Interviewer: Let's start with the two sequences, then the site.

Designer: The target is an RNA-binding protein from Thermoprotei, and the sequence may be only one domain of it.
Target: MLSGRDDMRKRSFFQEDIYTVRIGKSGLSQGVIKELDKALDVHGIVKVKMLRSFRETAELDRHTLAKNIAEKLGAQLVEVRGFSFVLKRAKKK
Starting binder, a 91-residue minibinder: PSEDELELRLAIREGEMTPAKFRRSKRLAIRHARELIRKARRYGLPRRYVREARRILRMARRARTKNELANALIAWWLARDDVNKAIRALQ

Predicted complex (target, then binder):
Amino acid sequence: MLSGRDDMRKRSFFQEDIYTVRIGKSGLSQGVIKELDKALDVHGIVKVKMLRSFRETAELDRHTLAKNIAEKLGAQLVEVRGFSFVLKRAKKK
Amino acid sequence: PSEDELELRLAIREGEMTPAKFRRSKRLAIRHARELIRKARRYGLPRRYVREARRILRMARRARTKNELANALIAWWLARDDVNKAIRALQ
């Protein structure tokens, strides 16, 4: 039974209700960086979807891209699945 | 096959970086930086834009690992956005 918002693992298994940012043909911009940073601050977790139009501007594997984007944001890379990846930011006290 | 299945198959195949794929990605990054230099010069942008694009070109040329190349590409995406914004501000 899914009974509350505190069960983030079950929400992750269902792949739903995580704030999602799509990166497309406009690419990785300061605006996208700010949106991801804000989403991490507000939600603690964000899903990023790399659309084909974005992936076509770089011929680099998805794990390497995801890892380095996470590092740029100071976020933890939690999962890579297909051309999506999940970032988490550890909460401070 | 569905779109999701095709994307998964492509993702699995792209999970490996071969020397040939690395070289092609590096050539692409170099081309991107060169194009950015030309664009910044064509529009007469302040010298800092060309300077940043040249730095990115050096990063791409020097890249010997996937992570170094990713850093060059990320820098390029951000610089491209900055250049495009600066050009729009002229118009």
């Amino acid at each position: 039974m899914l009974s509350g918002r505190d069960d983030m693992r079950k929400r992750s298994f269902f792949q739903e209700d995580i704030y999602t940012v799509r990166i497309g043909k406009s690419g990785l911009s300061q605006g996208v960086i700010k949106e991801l940073d804000k989403a991490l601050d507000v939600h603690g977790i964000v899903k990023v979807k790399m659309l084909r139009s974005f992936r076509e501007t770089a011929e680099l594997d998805r794990h390497t891209l995801a890892k380095n984007i996470a590092e740029k944001l100071g976020a933890q890379l939690v999962e890579v699945r297909g051309f999506s990846f999940v970032l988490k930011r550890a909460k401070k006290k | 096959p569905s779109e999701d299945e095709l994307e998964l198959r492509l993702a699995i195949r792209e999970g490996e970086m071969t020397p040939a794929k690395f070289r092609r990605s590096k050539r692409l990054a170099i081309r991107h930086a060169r194009e950015l230099i030309r664009k910044a010069r064509r529009y007469g942008l302040p010298r800092r834009y060309v300077r940043e694009a040249r730095r990115i070109l050096r990063m791409a040329r020097r890249a010997r690992t996937k992570n170094e190349l990713a850093n060059a590409l990320i820098a390029w995406w951000l610089a491209r956005d900055d250049v495009n914004k600066a050009i729009r501000a002229l118009q």

Interviewer: Where does the binder sit?

Designer: Mostly on two helical stretches of the target and the loops beside them. Helix 4 of the binder does much of the work: its Trp77 lies against the target's Leu28, Phe54, Ala58 and Leu65, and hydrogen-bonds to Thr57. Helix 2 of the binder runs along the target's loop from Ala58 to Glu59, while helix 1 reaches the target's Phe83. All of this, the poses and the binding verdicts alike, comes from computed prediction and not from experiment.

Interviewer: The first step is N67Q, in helix 4 of the binder. What does it do?

Designer: It makes the design much less likely to bind, by the model, so Asn67 stays. In the current lead, Asn67 hydrogen-bonds to the target's Asn68. Gln67 carries the same amide group on a longer side chain, but the model can't place the variant reliably, so there are no new contacts to read. The extra length may be what doesn't suit this spot.

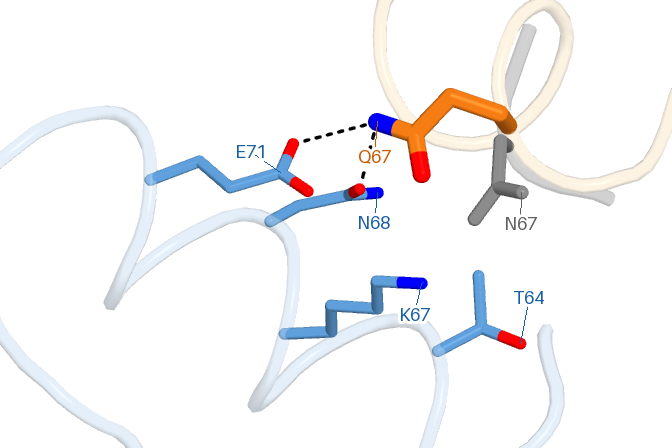
N67Q on the binder, with the old side chain gray, the new one orange, and the target's Thr64, Lys67, Asn68 and Glu71 blue. Only one of the repeated predictions is pictured each time, with dashes for its possible hydrogen bonds; a bond that most other predictions lack is treated as absent in the text.

Interviewer: Next, W77V, which changes that large helix 4 residue.

Designer: Much less likely to bind, by the model, and not kept. Trp77 touches four target residues, Leu28, Phe54, Ala58 and Leu65, and hydrogen-bonds to a fifth, Thr57. With Val77 the predicted pose is no longer trustworthy. Valine is far smaller and has no polar group in its side chain, so it probably can't replace what tryptophan does.

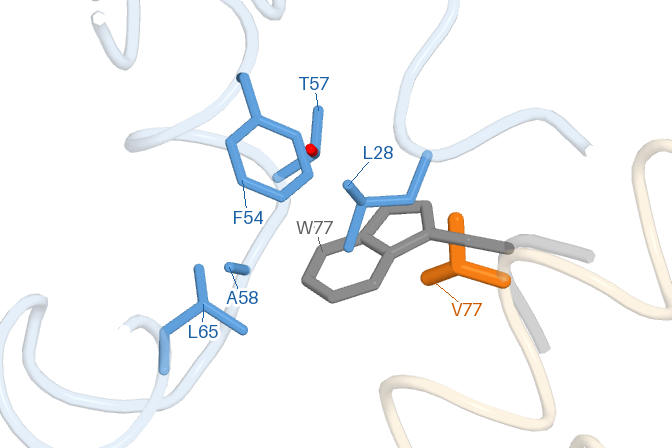
W77V on the binder, beside the target's Leu28, Phe54, Thr57, Ala58 and Leu65.

Interviewer: Then a pair: R24H in helix 2 and L78F in helix 4.

Designer: Together they leave the binder much less likely to bind, by the model, and neither is carried forward. Before the change, Arg24 forms a salt bridge with the target's Glu59, and Leu78 rests against the target's Ser29 and Gln30. The pair gives no dependable pose. Histidine carries a weaker positive charge than arginine, which may matter next to Glu59, but the two mutations are never separated, so the blame can't be assigned.

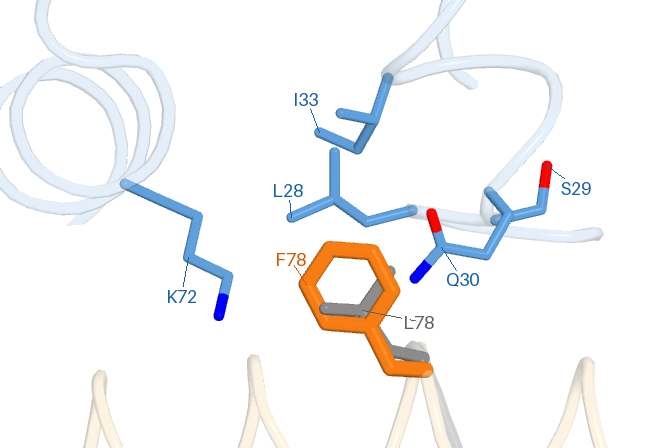
L78F on the binder, near the target's Leu28, Ser29, Gln30, Ile33 and Lys72.

Interviewer: Position 77 again, this time W77R.

Designer: The model again calls the design much less likely to bind, and Trp77 remains. Arginine is long, but it trades a broad aromatic surface for a positive charge. That is likely a poor match for the nonpolar target residues around it, Leu28, Phe54, Ala58 and Leu65. The prediction offers no reliable pose for the variant.

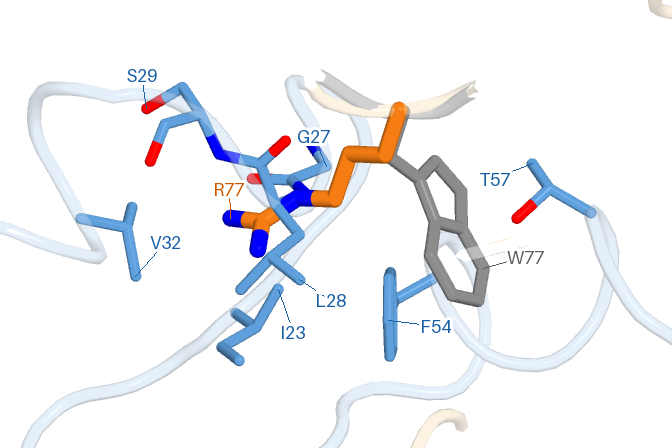
W77R laid onto the earlier design's pose, with the target's Ile23, Gly27, Leu28, Ser29, Val32, Phe54 and Thr57.

Interviewer: Another pair: L28V in helix 2 and K85E near the end of helix 4.

Designer: Much less likely to bind, by the model, so both are dropped. The binder's Leu28 sits against the target's Ala58, whereas Lys85 has no steady contact with the target. Valine is a little smaller than leucine, which could weaken that nonpolar contact. Still, the pair was only tried together and its pose is uncertain, so the cause stays open.

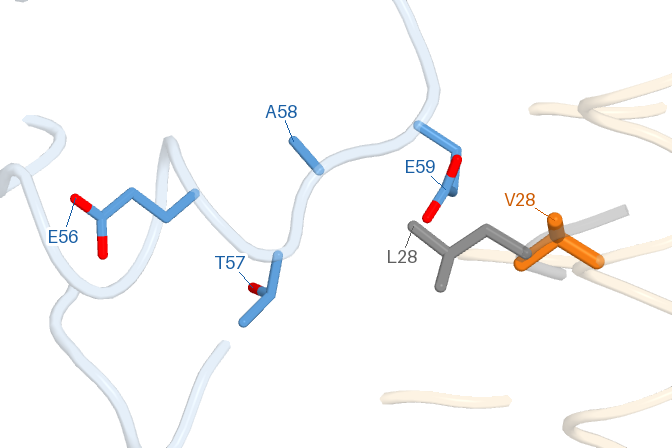
L28V on the binder, near the target's Glu56, Thr57, Ala58 and Glu59.

Interviewer: Over to helix 1, with E7Y.

Designer: This one is also much less likely to bind, by the model, and Glu7 stays. In the current lead, Glu7 lies against the target's Phe83. An aromatic residue might seem a natural partner for phenylalanine, yet the model finds no pose it trusts. Tyrosine is bulkier and gives up the negative charge; either could be the problem, and the contacts don't say which.

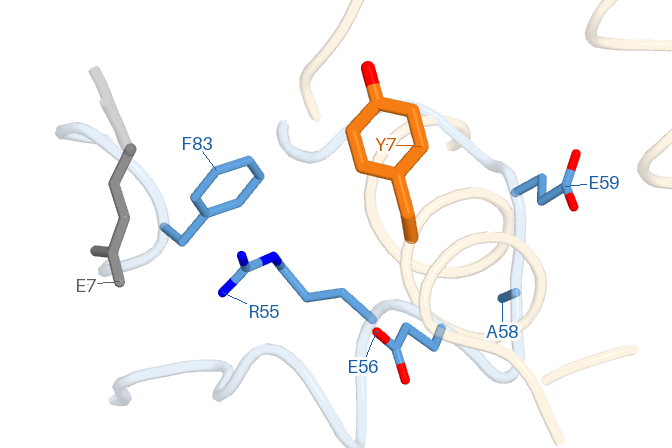
E7Y laid onto the earlier design's pose, with the target's Arg55, Glu56, Ala58, Glu59 and Phe83.

Interviewer: Back to helix 4 for L73W.

Designer: Much more likely to bind, by the model, so Trp73 is carried forward. Leu73 touches the target's Ala58 and Leu60; Trp73 keeps both and adds Thr57. The gain has a price elsewhere: the binder's His32 loses its hydrogen bond to the backbone of Thr57, Lys66 loses its salt bridge with Asp61, and Leu28 shifts from Ala58 to Glu59. The larger aromatic surface probably more than makes up for those losses.

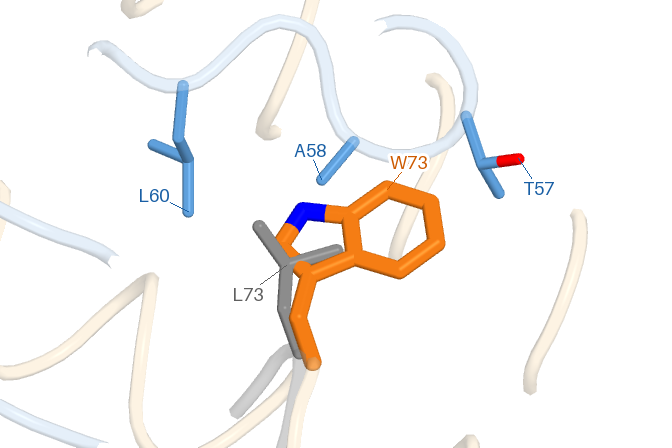
L73W on the binder, beside the target's Thr57, Ala58 and Leu60.

Interviewer: With Trp73 in place, what about S25V in helix 2?

Designer: Much less likely to bind, by the model; Ser25 stays. In the current lead its side chain hydrogen-bonds to the backbone of the target's Ala58 and rests against Glu59. Val25 only grazes Glu59 and Leu60. Nearby, the binder's Met17 loses its contact with Leu60, and Arg24 no longer lies against Glu59. Valine can't make a side-chain hydrogen bond, which is a likely part of the loss.

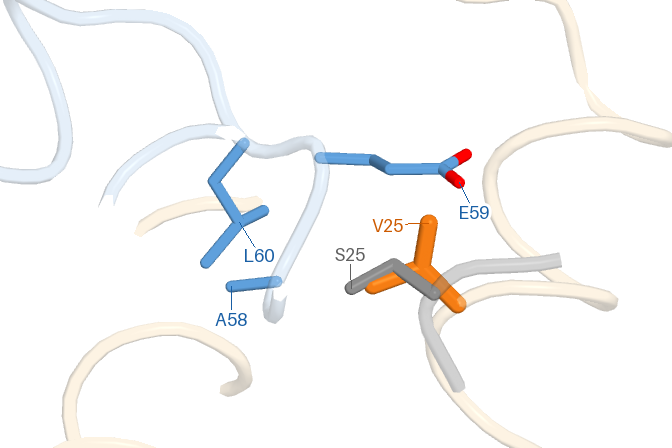
S25V on the binder, near the target's Ala58, Glu59 and Leu60.

Interviewer: Now W73E, at the position that has just become tryptophan.

Designer: It turns out much less likely to bind, by the model, and Trp73 holds its place. Glu73 touches the target's Ala58 and Glu59 and hydrogen-bonds to the backbone of Glu59, but the contacts with Thr57 and Leu60 go. The binder's Glu14 picks up the target's His63, while Arg24 loses its salt bridge with Glu59 and Met17 its contact with Leu60. Glutamate puts a negative charge beside the target's own Glu59, which probably hurts.

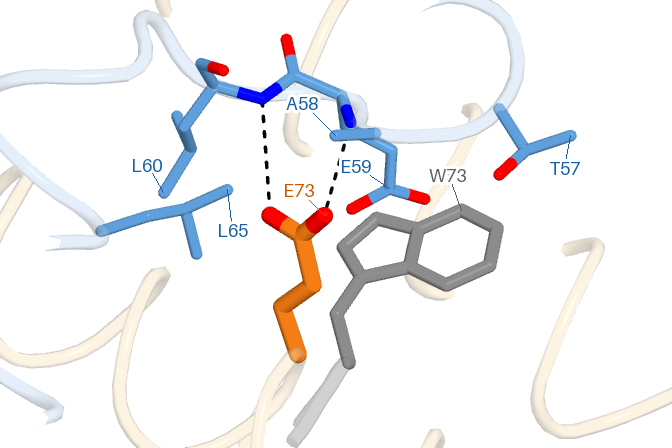
W73E on the binder, with the target's Thr57, Ala58, Glu59, Leu60 and Leu65.

Interviewer: And M17Y, in the loop after helix 1?

Designer: About as likely to bind as the current lead, by the model, so Met17 is kept. Met17 touches the target's Leu60, and Tyr17 has no steady contact at all. Meanwhile the binder's Ser25 gains a contact with that same leucine, which may offset the loss.

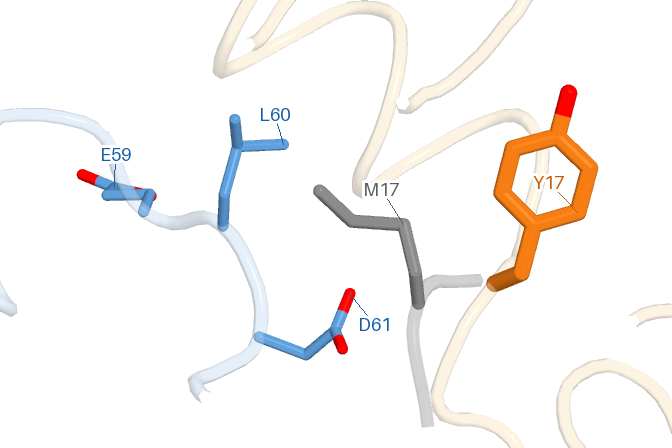
M17Y on the binder, near the target's Glu59, Leu60 and Asp61.

Interviewer: Position 25 once more, with S25K.

Designer: The model rates it much less likely to bind, and the serine remains. On paper, a positive charge near the target's Glu59 sounds helpful. Yet no reliable pose comes back, so whether Lys25 ever meets Glu59 is unknown. Lysine is much larger than serine, and there may be little room for it.

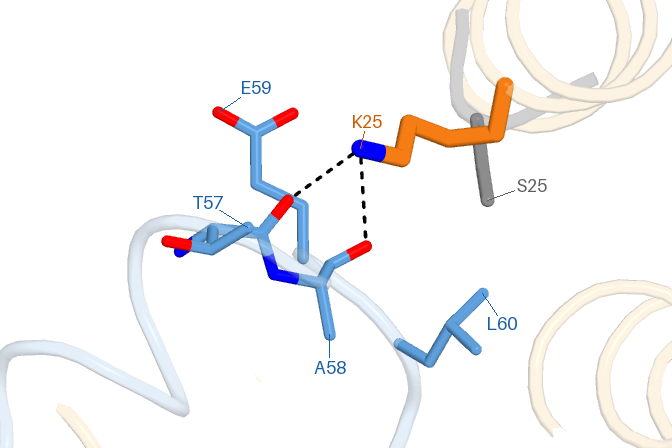
S25K on the binder, beside the target's Thr57, Ala58, Glu59 and Leu60.

Interviewer: A pair next: M17V in the loop and L69F in helix 4.

Designer: Much less likely to bind, by the model, and neither is adopted. Met17 and Leu69 both rest against the target's Leu60 in the current lead. Afterwards Val17 has only a faint contact with Asp61, and Phe69 a faint one with Leu60. The pair weakens the grip on Leu60, but how much each mutation contributes can't be told.

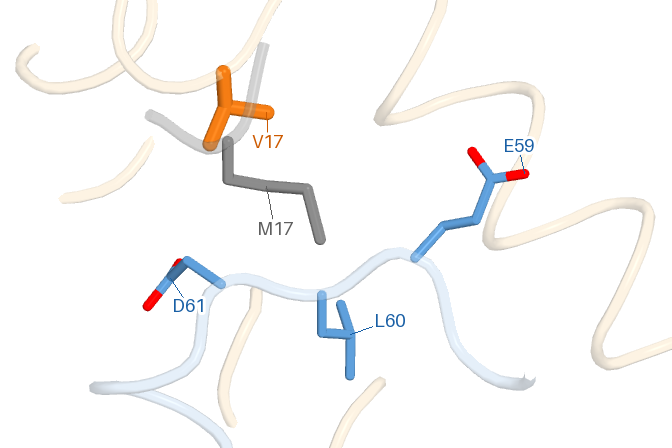
M17V on the binder, near the target's Glu59, Leu60 and Asp61.

Interviewer: What happens with I74T in helix 4?

Designer: Much less likely to bind, by the model, so Ile74 stays. Ile74 lies against the target's Leu28, Asn68 and Ile69. Thr74 still touches Leu28, reaches Lys72, and hydrogen-bonds to Asn68 and Lys72, but it loses Ile69, and the binder's Asn67 loses its hydrogen bond to Asn68. The new polar contacts apparently don't repay the lost nonpolar surface.

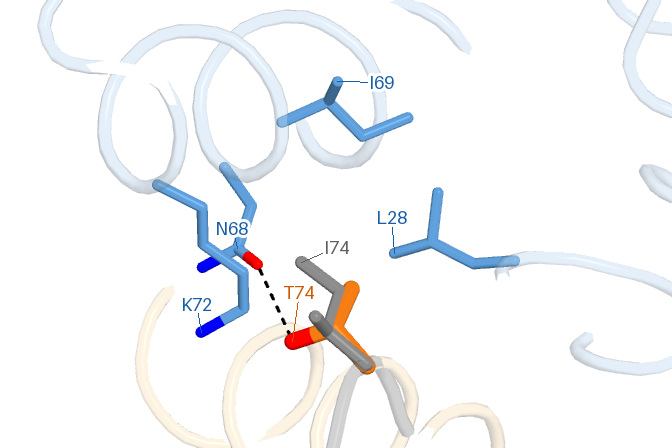
I74T on the binder, with the target's Leu28, Asn68, Ile69 and Lys72.

Interviewer: Then S25D, a small acidic residue in helix 2.

Designer: Much less likely to bind, by the model, and not kept. Asp25 touches the target's Glu59 and Leu60, but the hydrogen bond to the backbone of Ala58 is gone. Elsewhere, the binder's Ile74 gains a contact with Leu65. Two negative charges now sit close together, Asp25 and the target's Glu59, and their repulsion is a likely cause.

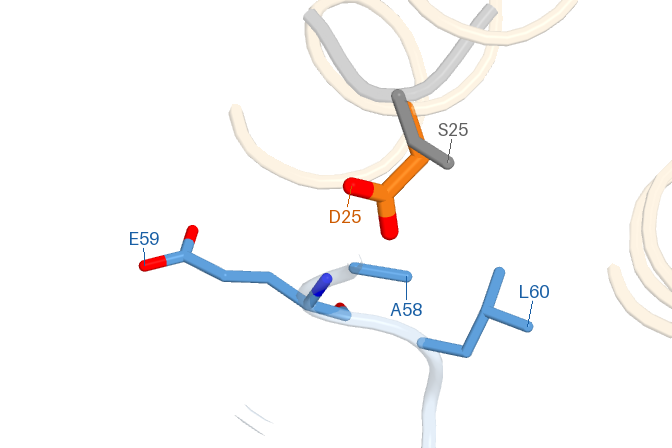
S25D on the binder, near the target's Ala58, Glu59 and Leu60.

Interviewer: Position 67 returns with N67L.

Designer: Much less likely to bind, by the model; Asn67 stays. Leucine can't form the side-chain hydrogen bond that Asn67 makes to the target's Asn68, which probably counts against it. The model gives no pose firm enough to show what replaces that bond.

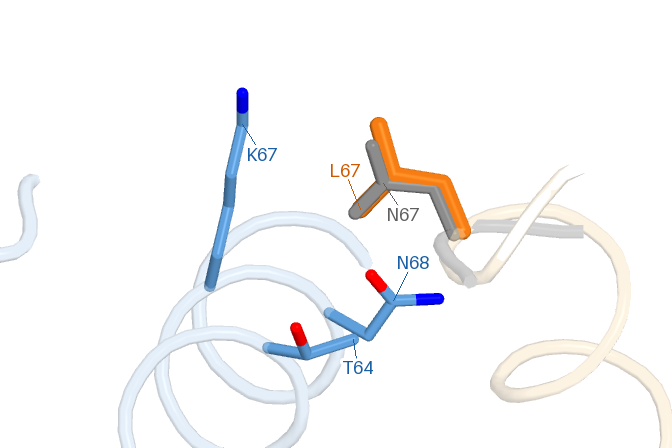
N67L on the binder, beside the target's Thr64, Lys67 and Asn68.

Interviewer: And N67S, at the same position?

Designer: This is more likely to bind, by the model, and Ser67 joins the current lead. It keeps the hydrogen bond to the target's Asn68 with a shorter side chain. The listed contact is the same as before, so it doesn't explain the gain; a better fit from the smaller size is only a guess.

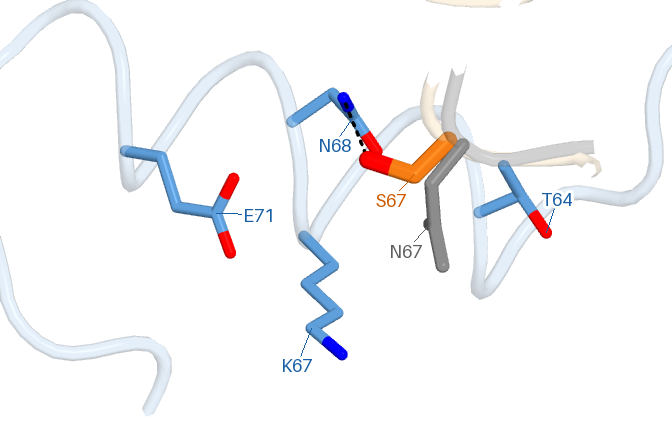
N67S on the binder, with the target's Thr64, Lys67, Asn68 and Glu71.

Interviewer: Now a pair: L8E in helix 1 and K21R in helix 2.

Designer: More likely to bind, by the model, and both are carried forward. Leu8 has no steady contact with the target, while Glu8 forms a salt bridge with Arg62 and hydrogen-bonds to the backbone of Gly82. Lys21 only brushes Glu59; Arg21 hydrogen-bonds to the backbone of Glu59 and Leu60. Each adds polar contacts, but they're tested together, so the credit is shared.

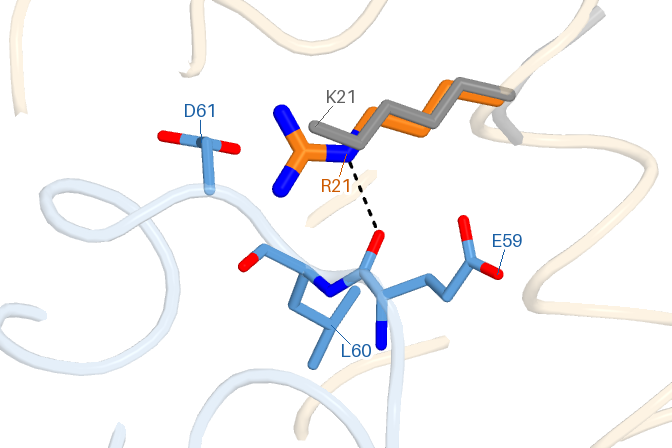
K21R on the binder, near the target's Glu59, Leu60 and Asp61.

Interviewer: What about A70N in helix 4?

Designer: Much less likely to bind, by the model, so Ala70 stays. Ala70 touches the target's Asn68, and Asn70 adds Thr64. The binder's Lys66 also gains a salt bridge with Asp61, and Arg21 trades its backbone hydrogen bonds for a salt bridge with Glu59. Ser25 moves its hydrogen bond from the backbone of Ala58 to that of Glu59. The contacts don't explain such a large drop, though asparagine's extra bulk may disturb the fit.

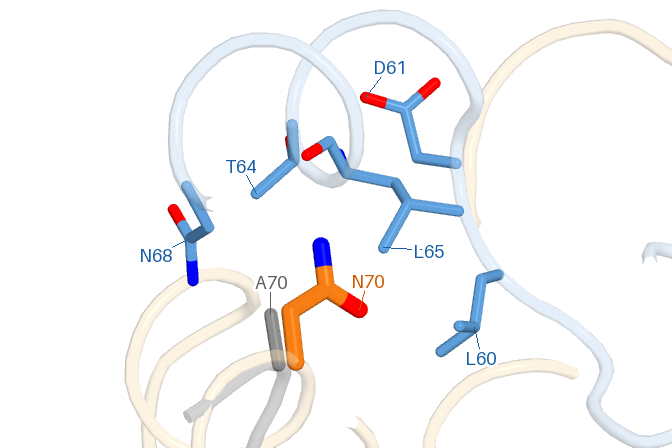
A70N on the binder, beside the target's Leu60, Asp61, Thr64, Leu65 and Asn68.

Interviewer: So which design comes out best overall?

Designer: The one carrying L8E, K21R, N67S and L73W, which is much more likely to bind than the starting design, by the model.
Final binder: PSEDELEERLAIREGEMTPARFRRSKRLAIRHARELIRKARRYGLPRRYVREARRILRMARRARTKSELANAWIAWWLARDDVNKAIRALQ

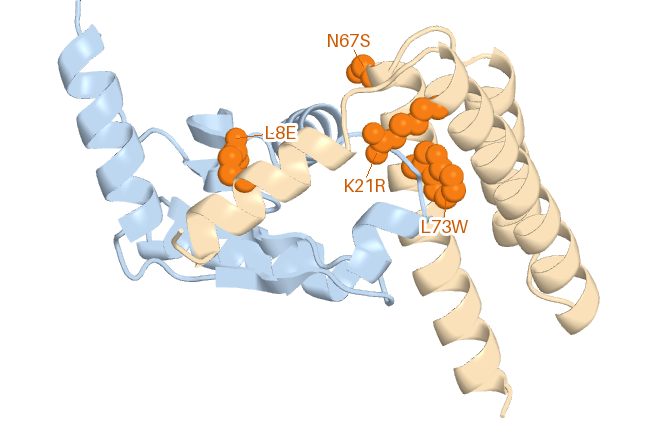
The whole final complex, with the target pale blue, the binder pale orange, and the side chains that differ from the start shown as orange spheres.

Interviewer: What does this target want from a binder?

Designer: The predictions favor broad aromatic residues at positions 73 and 77 of the binder, set against the target's Thr57, Ala58 and nearby nonpolar residues. Valine and arginine both fail at 77, and glutamate fails at 73. Position 74 favors a nonpolar isoleucine over threonine, even when threonine gains hydrogen bonds.

Position 67 favors a short polar side chain facing the target's Asn68: serine does best, then asparagine, while glutamine and leucine fail. Position 25 favors serine, small and able to hydrogen-bond; valine, lysine and aspartate all fall short. Position 70 favors small alanine over asparagine.

Charge needs matching to the neighborhood. Near the target's Glu59, acidic residues at 25 and 73 do badly, while the final model keeps Arg24 in a salt bridge with it. On helix 1, Glu7, Glu8 and Glu14 pair with the target's Lys49, Arg62 and Arg55, and replacing Glu7 with tyrosine is predicted to hurt.

Some lessons stay open. Glu8 and Arg21 are favored only as a pair. Changes at 24 with 78, at 28 with 85, and at 17 with 69 do badly together, so no single residue there can be blamed. Met17 alone seems replaceable, since tyrosine does about as well. The thing to avoid is judging a mutation by its count of new contacts: I74T and A70N both gain some, and both are predicted to be much worse.